# A nanobody against ketosteroid isomerase, one trial at a time

Let's start with the surface our nanobody covers. On this ketosteroid isomerase from Acidobacteriota, two stretches of chain lie side by side: a loop rich in proline and glycine, and the end of a helix running into the C-terminal tail.

Here is the target: MASNNVETLRAAHESWNRRDFAGVVRNSAESLVYTDNARSLSLNGPDKFREWTEAWAKAFSDGRITKPEYIDAGDIVIARFTAEGTNDGPFGSLPPTGGKMSLPFCEICHFDKQGRIVSGGCYYDQYTLLTQLGHIQPLAEAA

And here is the starting nanobody: QVQLVESGGGLVQPGRSLRLSCAASGYPISRVLNAWYRQAPGKQRELVASINTKGITVYADSVKGRFTISRDNGKNTVYLQMNSLKPEDTAVYYCNVGGGGYWGQGTQVTVSS

Modelled complex:
Amino acid sequence: MASNNVETLRAAHESWNRRDFAGVVRNSAESLVYTDNARSLSLNGPDKFREWTEAWAKAFSDGRITKPEYIDAGDIVIARFTAEGTNDGPFGSLPPTGGKMSLPFCEICHFDKQGRIVSGGCYYDQYTLLTQLGHIQPLAEAA
Amino acid sequence: QVQLVESGGGLVQPGRSLRLSCAASGYPISRVLNAWYRQAPGKQRELVASINTKGITVYADSVKGRFTISRDNGKNTVYLQMNSLKPEDTAVYYCNVGGGGYWGQGTQVTVSS
Repeated sequence: MASNNVETLRAAHESWNRRDFAGVVRNSAESLVYTDNARSLSLNGPDKFREWTEAWAKAFSDGRITKPEYIDAGDIVIARFTAEGTNDGPFGSLPPTGGKMSLPFCEICHFDKQGRIVSGGCYYDQYTLLTQLGHIQPLAEAA
Repeated sequence: QVQLVESGGGLVQPGRSLRLSCAASGYPISRVLNAWYRQAPGKQRELVASINTKGITVYADSVKGRFTISRDNGKNTVYLQMNSLKPEDTAVYYCNVGGGGYWGQGTQVTVSS
């Protein structure tokens, strides 16, 4: 059970790297609620979650999940990874910038007894993303 | 209050050049992404060019190699040099500062014989 949950999440990440979006949501429950905590977005169901994952791939055509680490906590799995890519497409209302992303993510997923993902969410620093892409100038550079 | 004033539009023949200027006041444009958009009648507004805070530029495929975005931080002004103009470049051109935050009123560019 616990080792299978890590492999389920790993497979979803590997599917995203291949742009296999059906694979990204294959093991998600129909009742899935996924949260993008940096943008305060709630994504209800596998279809909305899939659209969200597609939006990242559109914004970063060379985007990749790199350096994944998984912490197995039974029916909870925590993943830490770096999202990398060049911003060559629009991201929602934001225009492409040509800037490069190298952005740490923390993702927490909850699993049911059948090994399906029933809820999840990610944490990343929106300020870091916006400064990396050059939408805004870093404030801390005055130090 | 932030104000953006576009200038440099006009009526020109195909193959000619224009330089658009967007003079900003009330906010330093060097701190955010600057962009030019255009909108032809009956069409959606589209990105023409952007320049980010690190000086990296992006161009629409339809203008790449013909248009150049630049800025002068000392004058707080962003420019669009438009060379080899075509009738399909006819549009109202809008300056944008802050990735959708502040917009100018637009300047008309018409390319016609």

We number each chain sequentially, without an antibody scheme. The binder's CDR1 hydrogen-bonds to the backbone of target His135 and Gln137. CDR2 spans both stretches, from target Gly134 across to Pro96, and framework Leu47 rests against target Pro95 and Pro96.

Every structure and outcome here is computed, and none is measured. Each trial modifies the best design so far, which we call the incumbent.

## Trial 1: I56V/V58G

I56V/V58G is predicted to weaken binding greatly. In the incumbent's CDR2, Ile56 lies against target Gly98, and Val58 against target Pro96 and Thr97. The variant cannot be placed reliably. Both changes remove carbon, so lost packing on the loop is a plausible cause.

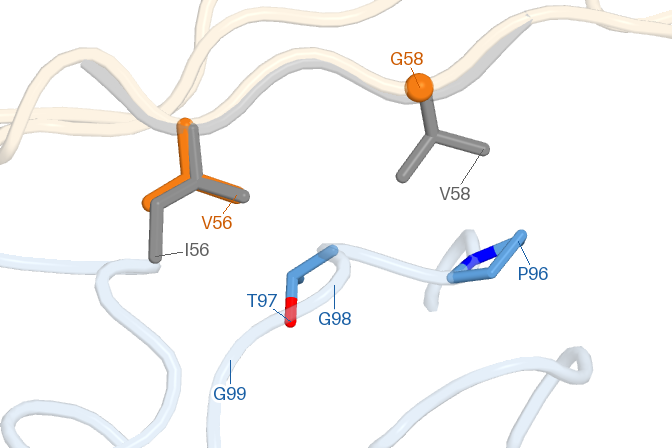
I56V/V58G laid onto the earlier pose near target Pro96 to Gly99, with old side chains gray, new ones orange and target residues blue. Only one of the repeated predictions is pictured each time, with dashes for its possible hydrogen bonds; the discussion ignores those that don't recur across predictions.

## Trial 2: S30T/T53I

S30T/T53I scores far below the incumbent. Binder Ser30 only grazes target Gln137, but binder Thr53 hydrogen-bonds to target Gly134 through both backbone and side chain. Isoleucine has no hydroxyl, which makes it the likelier culprit, though we have no dependable structure to check.

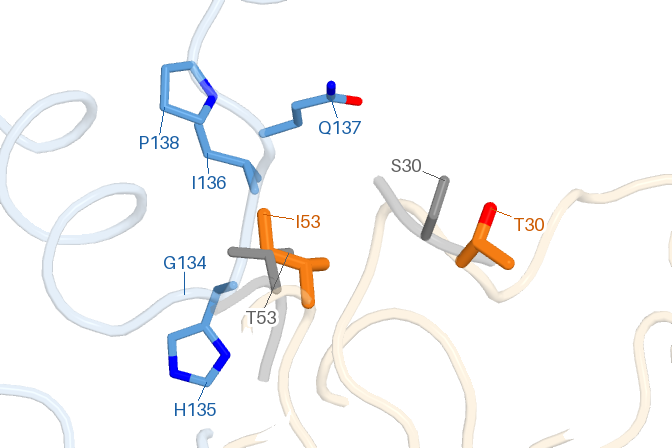
S30T/T53I beside target Gly134 to Pro138.

## Trial 3: R31W

For R31W, the predicted effect is strongly negative. Arg31 in CDR1 packs against target Gln137, and their backbones share a hydrogen bond. Tryptophan could in principle keep that bond, yet no convincing complex emerges. The contacts don't tell us why.

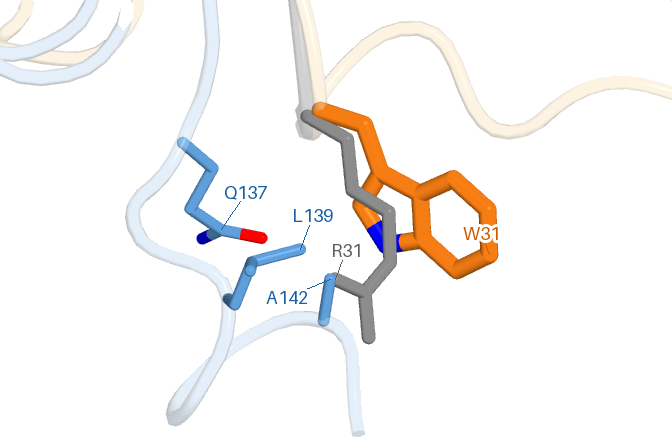
R31W with target Gln137, Leu139 and Ala142.

## Trial 4: V32K/T53I

With V32K/T53I, predicted affinity decreases sharply. Binder Val32 lightly brushes target His135 and Ile136, and lysine would bring a charge to that spot. Isoleucine again removes the hydroxyl that bonds to target Gly134. The variant's placement is uncertain, and either change could be responsible.

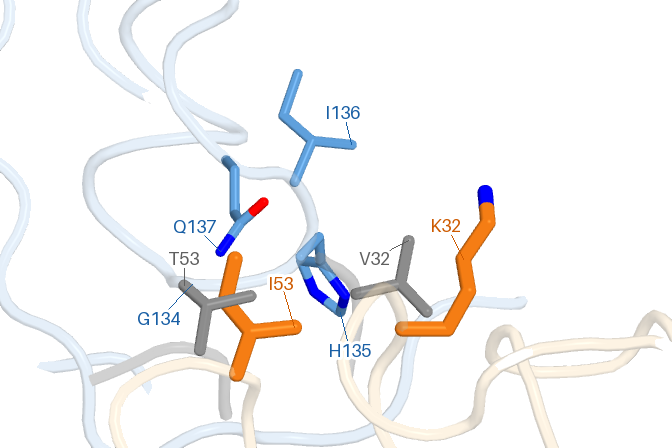
V32K/T53I alongside target Gly134 to Gln137.

## Trial 5: T53M/I56H

T53M/I56H also scores far below the incumbent. Methionine cannot replace the threonine's hydroxyl bond to target Gly134, and histidine offers a polar ring where isoleucine covers target Gly98. Both may hurt, but the variant yields no trustworthy contacts.

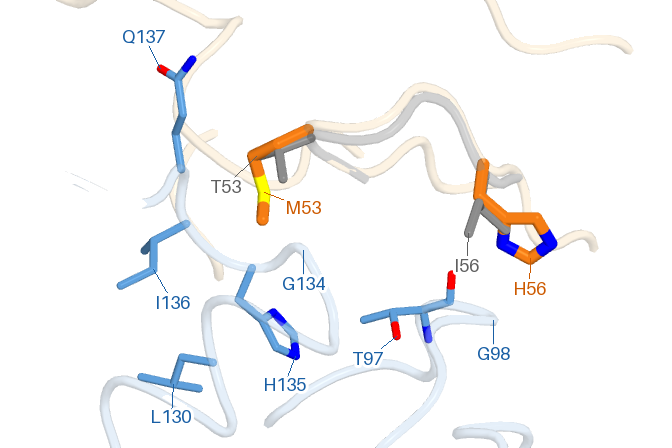
T53M/I56H laid onto the earlier pose, near target Gly98, Gly134 and Ile136.

## Trial 6: N52Q/T53V

N52Q/T53V is predicted to weaken binding severely. Binder Asn52 hydrogen-bonds to the backbone of target Leu133 and touches target Gly134. The changes look mild: glutamine is one carbon longer, and valine has threonine's shape. Yet no clear binding mode remains, suggesting that the polar groups here need precise placement.

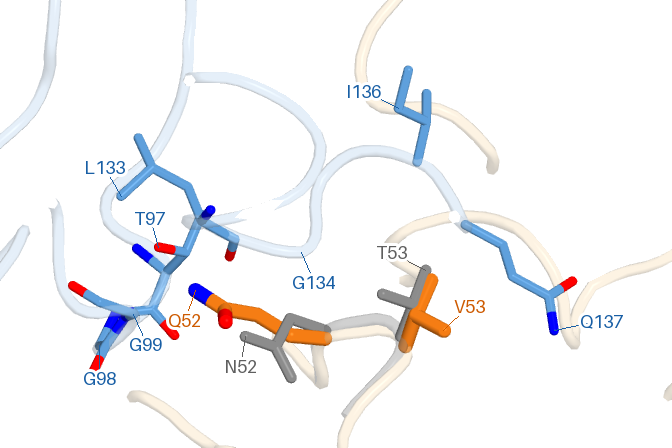
N52Q/T53V laid onto the earlier pose, around target Thr97, Leu133 and Gly134.

## Trial 7: V32D/N52Q

V32D/N52Q has a large negative predicted effect. Aspartate would put a charge near the target's hydrophobic Ile136, while glutamine may overshoot the backbone of target Leu133. The complex is again poorly defined, and we cannot separate the two. The starting design is still our incumbent.

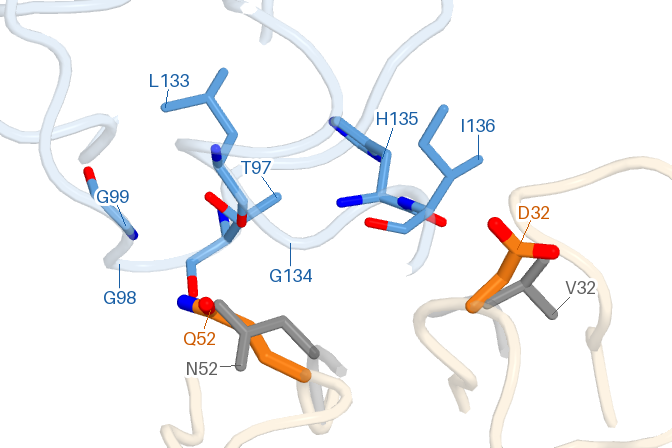
V32D/N52Q laid onto the earlier pose, by target Leu133 to Ile136.

## Trial 8: R31W/G99F

R31W/G99F is predicted to strengthen binding, and both changes carry forward. Binder Trp31 keeps the backbone bond to target Gln137 but loses arginine's packing. In CDR3, Gly99 has no lasting contact, whereas Phe99 settles against target Leu130, His135 and Ile136.

Remember that R31W alone scores far lower, so the rescue belongs to G99F. Its ring probably helps by burying a largely hydrophobic patch that glycine cannot reach.

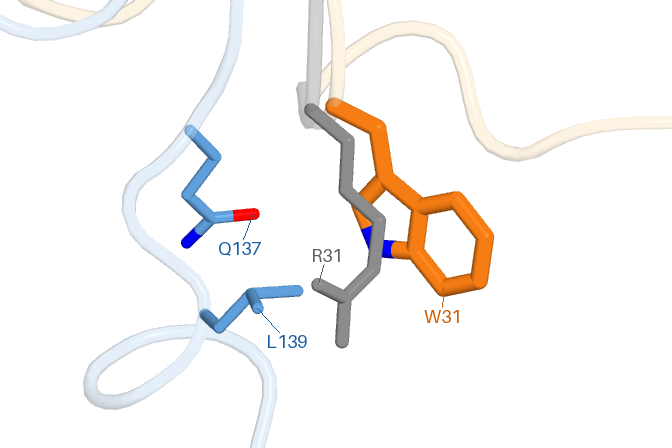
R31W next to target Gln137 and Leu139.

## Trial 9: I56K/V58W

I56K/V58W scores far below the new incumbent. Binder Lys56 still meets target Gly98. Binder Trp58 retains the packing on target Pro96 and Thr97 and adds a hydrogen bond to the backbone of target Asp88. These contacts don't explain the drop, so notice that an extra bond guarantees nothing.

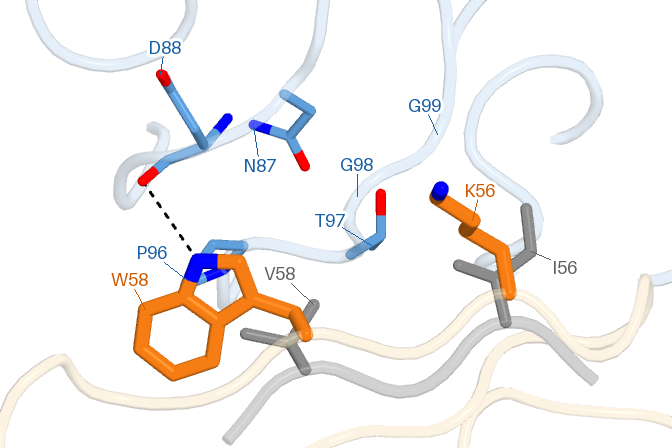
I56K/V58W with target Asp88 and Pro96 to Gly99.

## Trial 10: L33F/F99L

Predicted affinity decreases with L33F/F99L. Binder Phe33 keeps leucine's contacts with target Thr97 and His135 and also reaches target Pro95. Binder Leu99 holds target Leu130 and His135 but lets go of Ile136. Thinner coverage of that patch may be the cost, or perhaps the added bulk in CDR1.

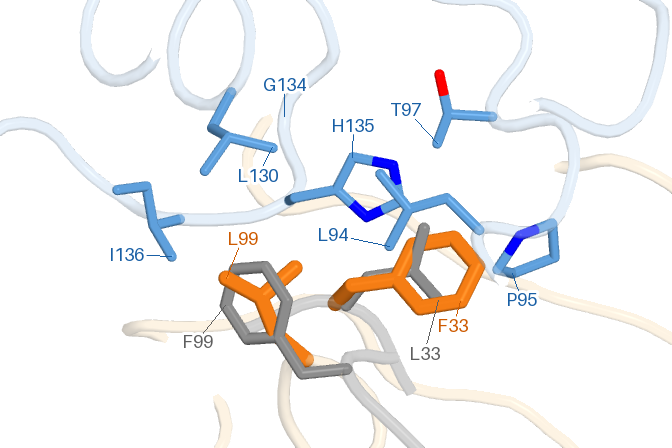
L33F/F99L among target Pro95, Thr97, Leu130, His135 and Ile136.

## Trial 11: S30T/L33H

The predicted effect of S30T/L33H is heavily negative. Binder Ser30 is peripheral, while binder Leu33 touches both target stretches, at Thr97 and His135. A polar ring may fit badly between them. Still, the variant has no reliable pose, and S30T is not cleared of blame.

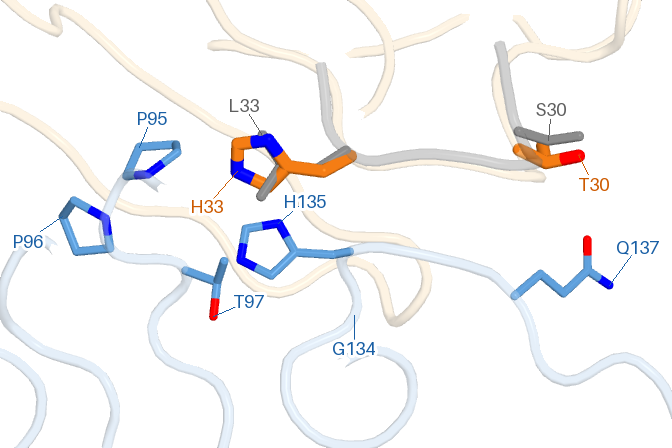
S30T/L33H near target Thr97, His135 and Gln137.

## Trial 12: K54Y

K54Y scores above the incumbent and takes its place. In CDR2, Lys54 hydrogen-bonds to the backbone of target Gln132. Tyrosine bonds to the backbone of target Thr131 instead and leans on target Gly134. Elsewhere, binder Trp31 gains a hydrogen bond to target Gln137.

Why might tyrosine suit this spot? Glycine leaves the backbone exposed, so a ring can lie close while its hydroxyl reaches the helix end.

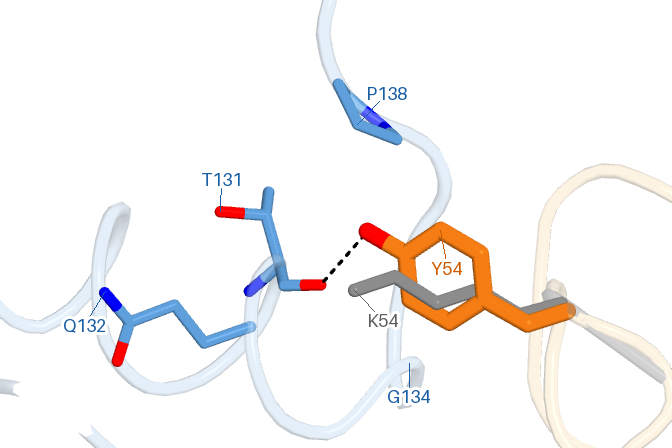
K54Y beside target Thr131, Gln132 and Gly134.

## Trial 13: L33F/V58P

L33F/V58P is predicted to weaken binding greatly. Phenylalanine again adds bulk by target Thr97 and His135. Proline replaces the valine covering target Pro96 and Thr97, and may distort the binder's strand. No credible pose survives. Since L33F retains one in trial 10, suspicion leans toward the proline or the combination.

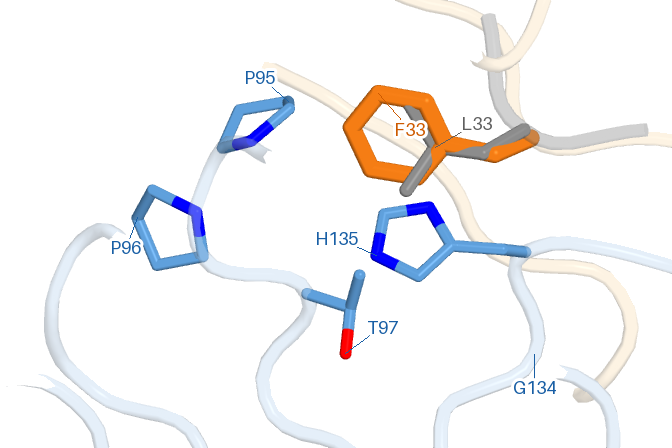
L33F with target Pro95 to Thr97, Gly134 and His135.

## Trial 14: T53V/V58Q

With T53V/V58Q, predicted affinity decreases steeply. Binder Val53 keeps the backbone bond to target Gly134 but loses the hydroxyl bond and the packing on target Gln137. Binder Trp31 loses its extra bond to Gln137 too. Binder Gln58 preserves valine's loop contacts and adds target Gly98.

Every replacement of binder Thr53 has fared badly, which points to its hydroxyl, although each comes with a second change.

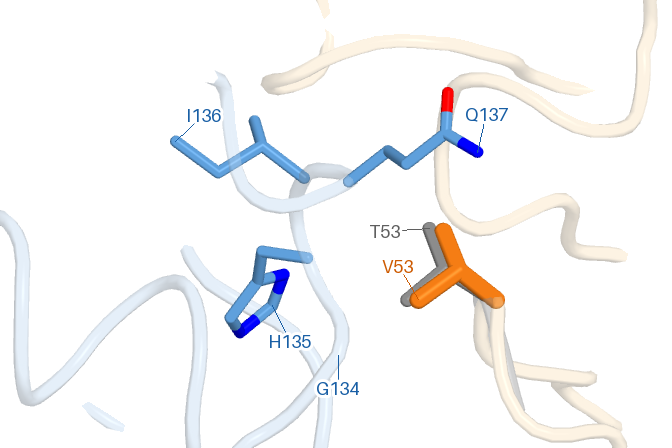
T53V against target Gly134 to Gln137.

## Trial 15: V32L/L33A

The predicted effect of V32L/L33A is positive, and the pair joins the incumbent. Binder Leu32 packs against target Ile136, which valine only skims. Binder Ala33 keeps the backbone bond and packing with target His135 but gives up target Thr97.

The neighbors adjust: binder Asn52 picks up target Thr97, and binder Ala35 takes over target Pro95 from binder Leu47. A smaller residue may let the surfaces settle together, but we cannot credit either change alone.

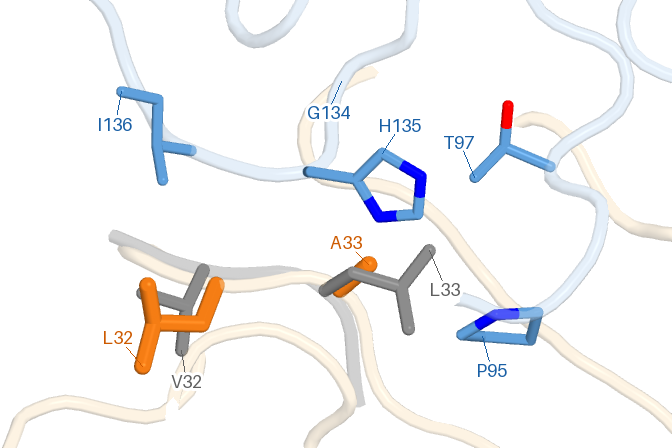
V32L/L33A near target Pro95, Thr97, His135 and Ile136.

## Trial 16: N96L

N96L scores far below the incumbent. At this CDR3 position, neither asparagine nor leucine makes much contact with target Pro95. Binder Phe99 gains target Leu94, but binder Ala35 leaves target Pro95, and binder Trp31 loses its extra bond to target Gln137. The damage looks indirect, as though asparagine helps hold the binder's shape.

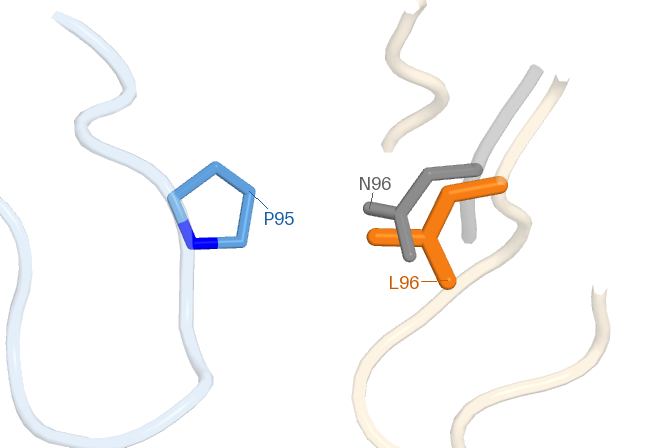
N96L beside target Pro95.

## Trial 17: W31L

W31L is predicted to weaken binding sharply. Binder Leu31 keeps the backbone bond to target Gln137 and packs against it, but cannot supply tryptophan's additional hydrogen bond. That loss may matter here. Given trial 3, though, tryptophan's value seems to depend on the surrounding interface.

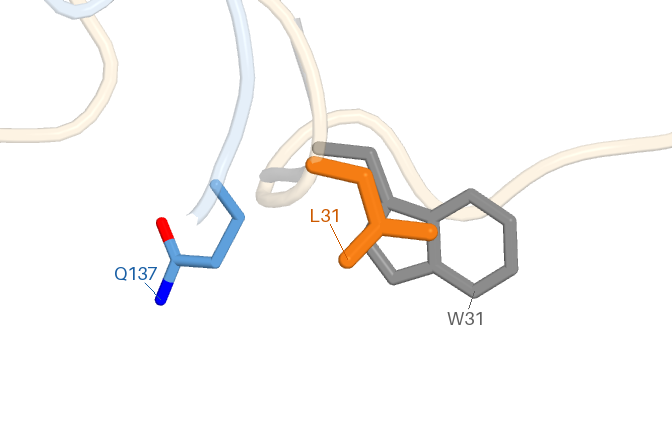
W31L facing target Gln137.

## The overall best

The best design comes from trial 15. It carries R31W/V32L/L33A/K54Y/G99F, scores far above the start, and has a confidently predicted interface.

Here is its sequence: QVQLVESGGGLVQPGRSLRLSCAASGYPISWLANAWYRQAPGKQRELVASINTYGITVYADSVKGRFTISRDNGKNTVYLQMNSLKPEDTAVYYCNVGFGGYWGQGTQVTVSS

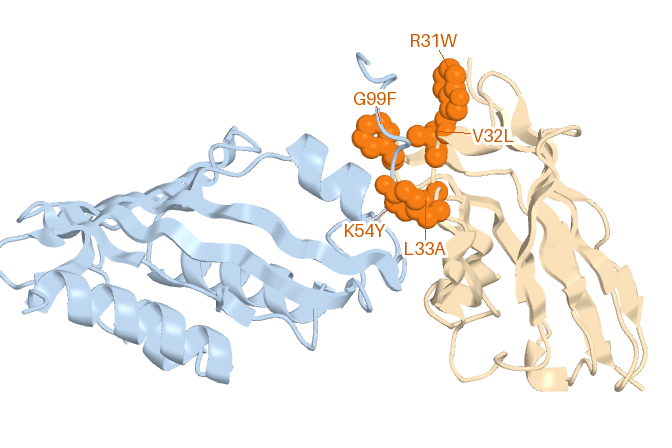
The final complex, with the target pale blue, the binder pale orange and side chains that differ from the start as orange spheres.

## What this target wants

The predictions favor a binder that pairs with exposed backbone. Binder positions 31, 33 and 53 bond main chain to main chain with target Gln137, His135 and Gly134, respectively. The short polar side chains of binder Asn52 and Thr53 appear worth keeping. Binder Ser50 bonds to target Pro96, though its importance is untested.

Around that core, the predictions favor aromatic rings: binder Phe99 over target Leu130 and Ile136, Tyr54 at the target's helix end, and, in this setting, Trp31 by target Gln137. They also favor hydrophobic Leu32 paired with small Ala33 in CDR1, and retain the binder's aliphatic Ile56 and Val58 on the target loop.

What should we avoid? The predictions disfavor leucine at binder positions 31 and 96. On the weaker evidence of paired changes, they also warn against removing the binder's hydroxyl at 53, lengthening 52, placing charge at 32 or a ring at 33, and replacing the branched side chains at 56 and 58.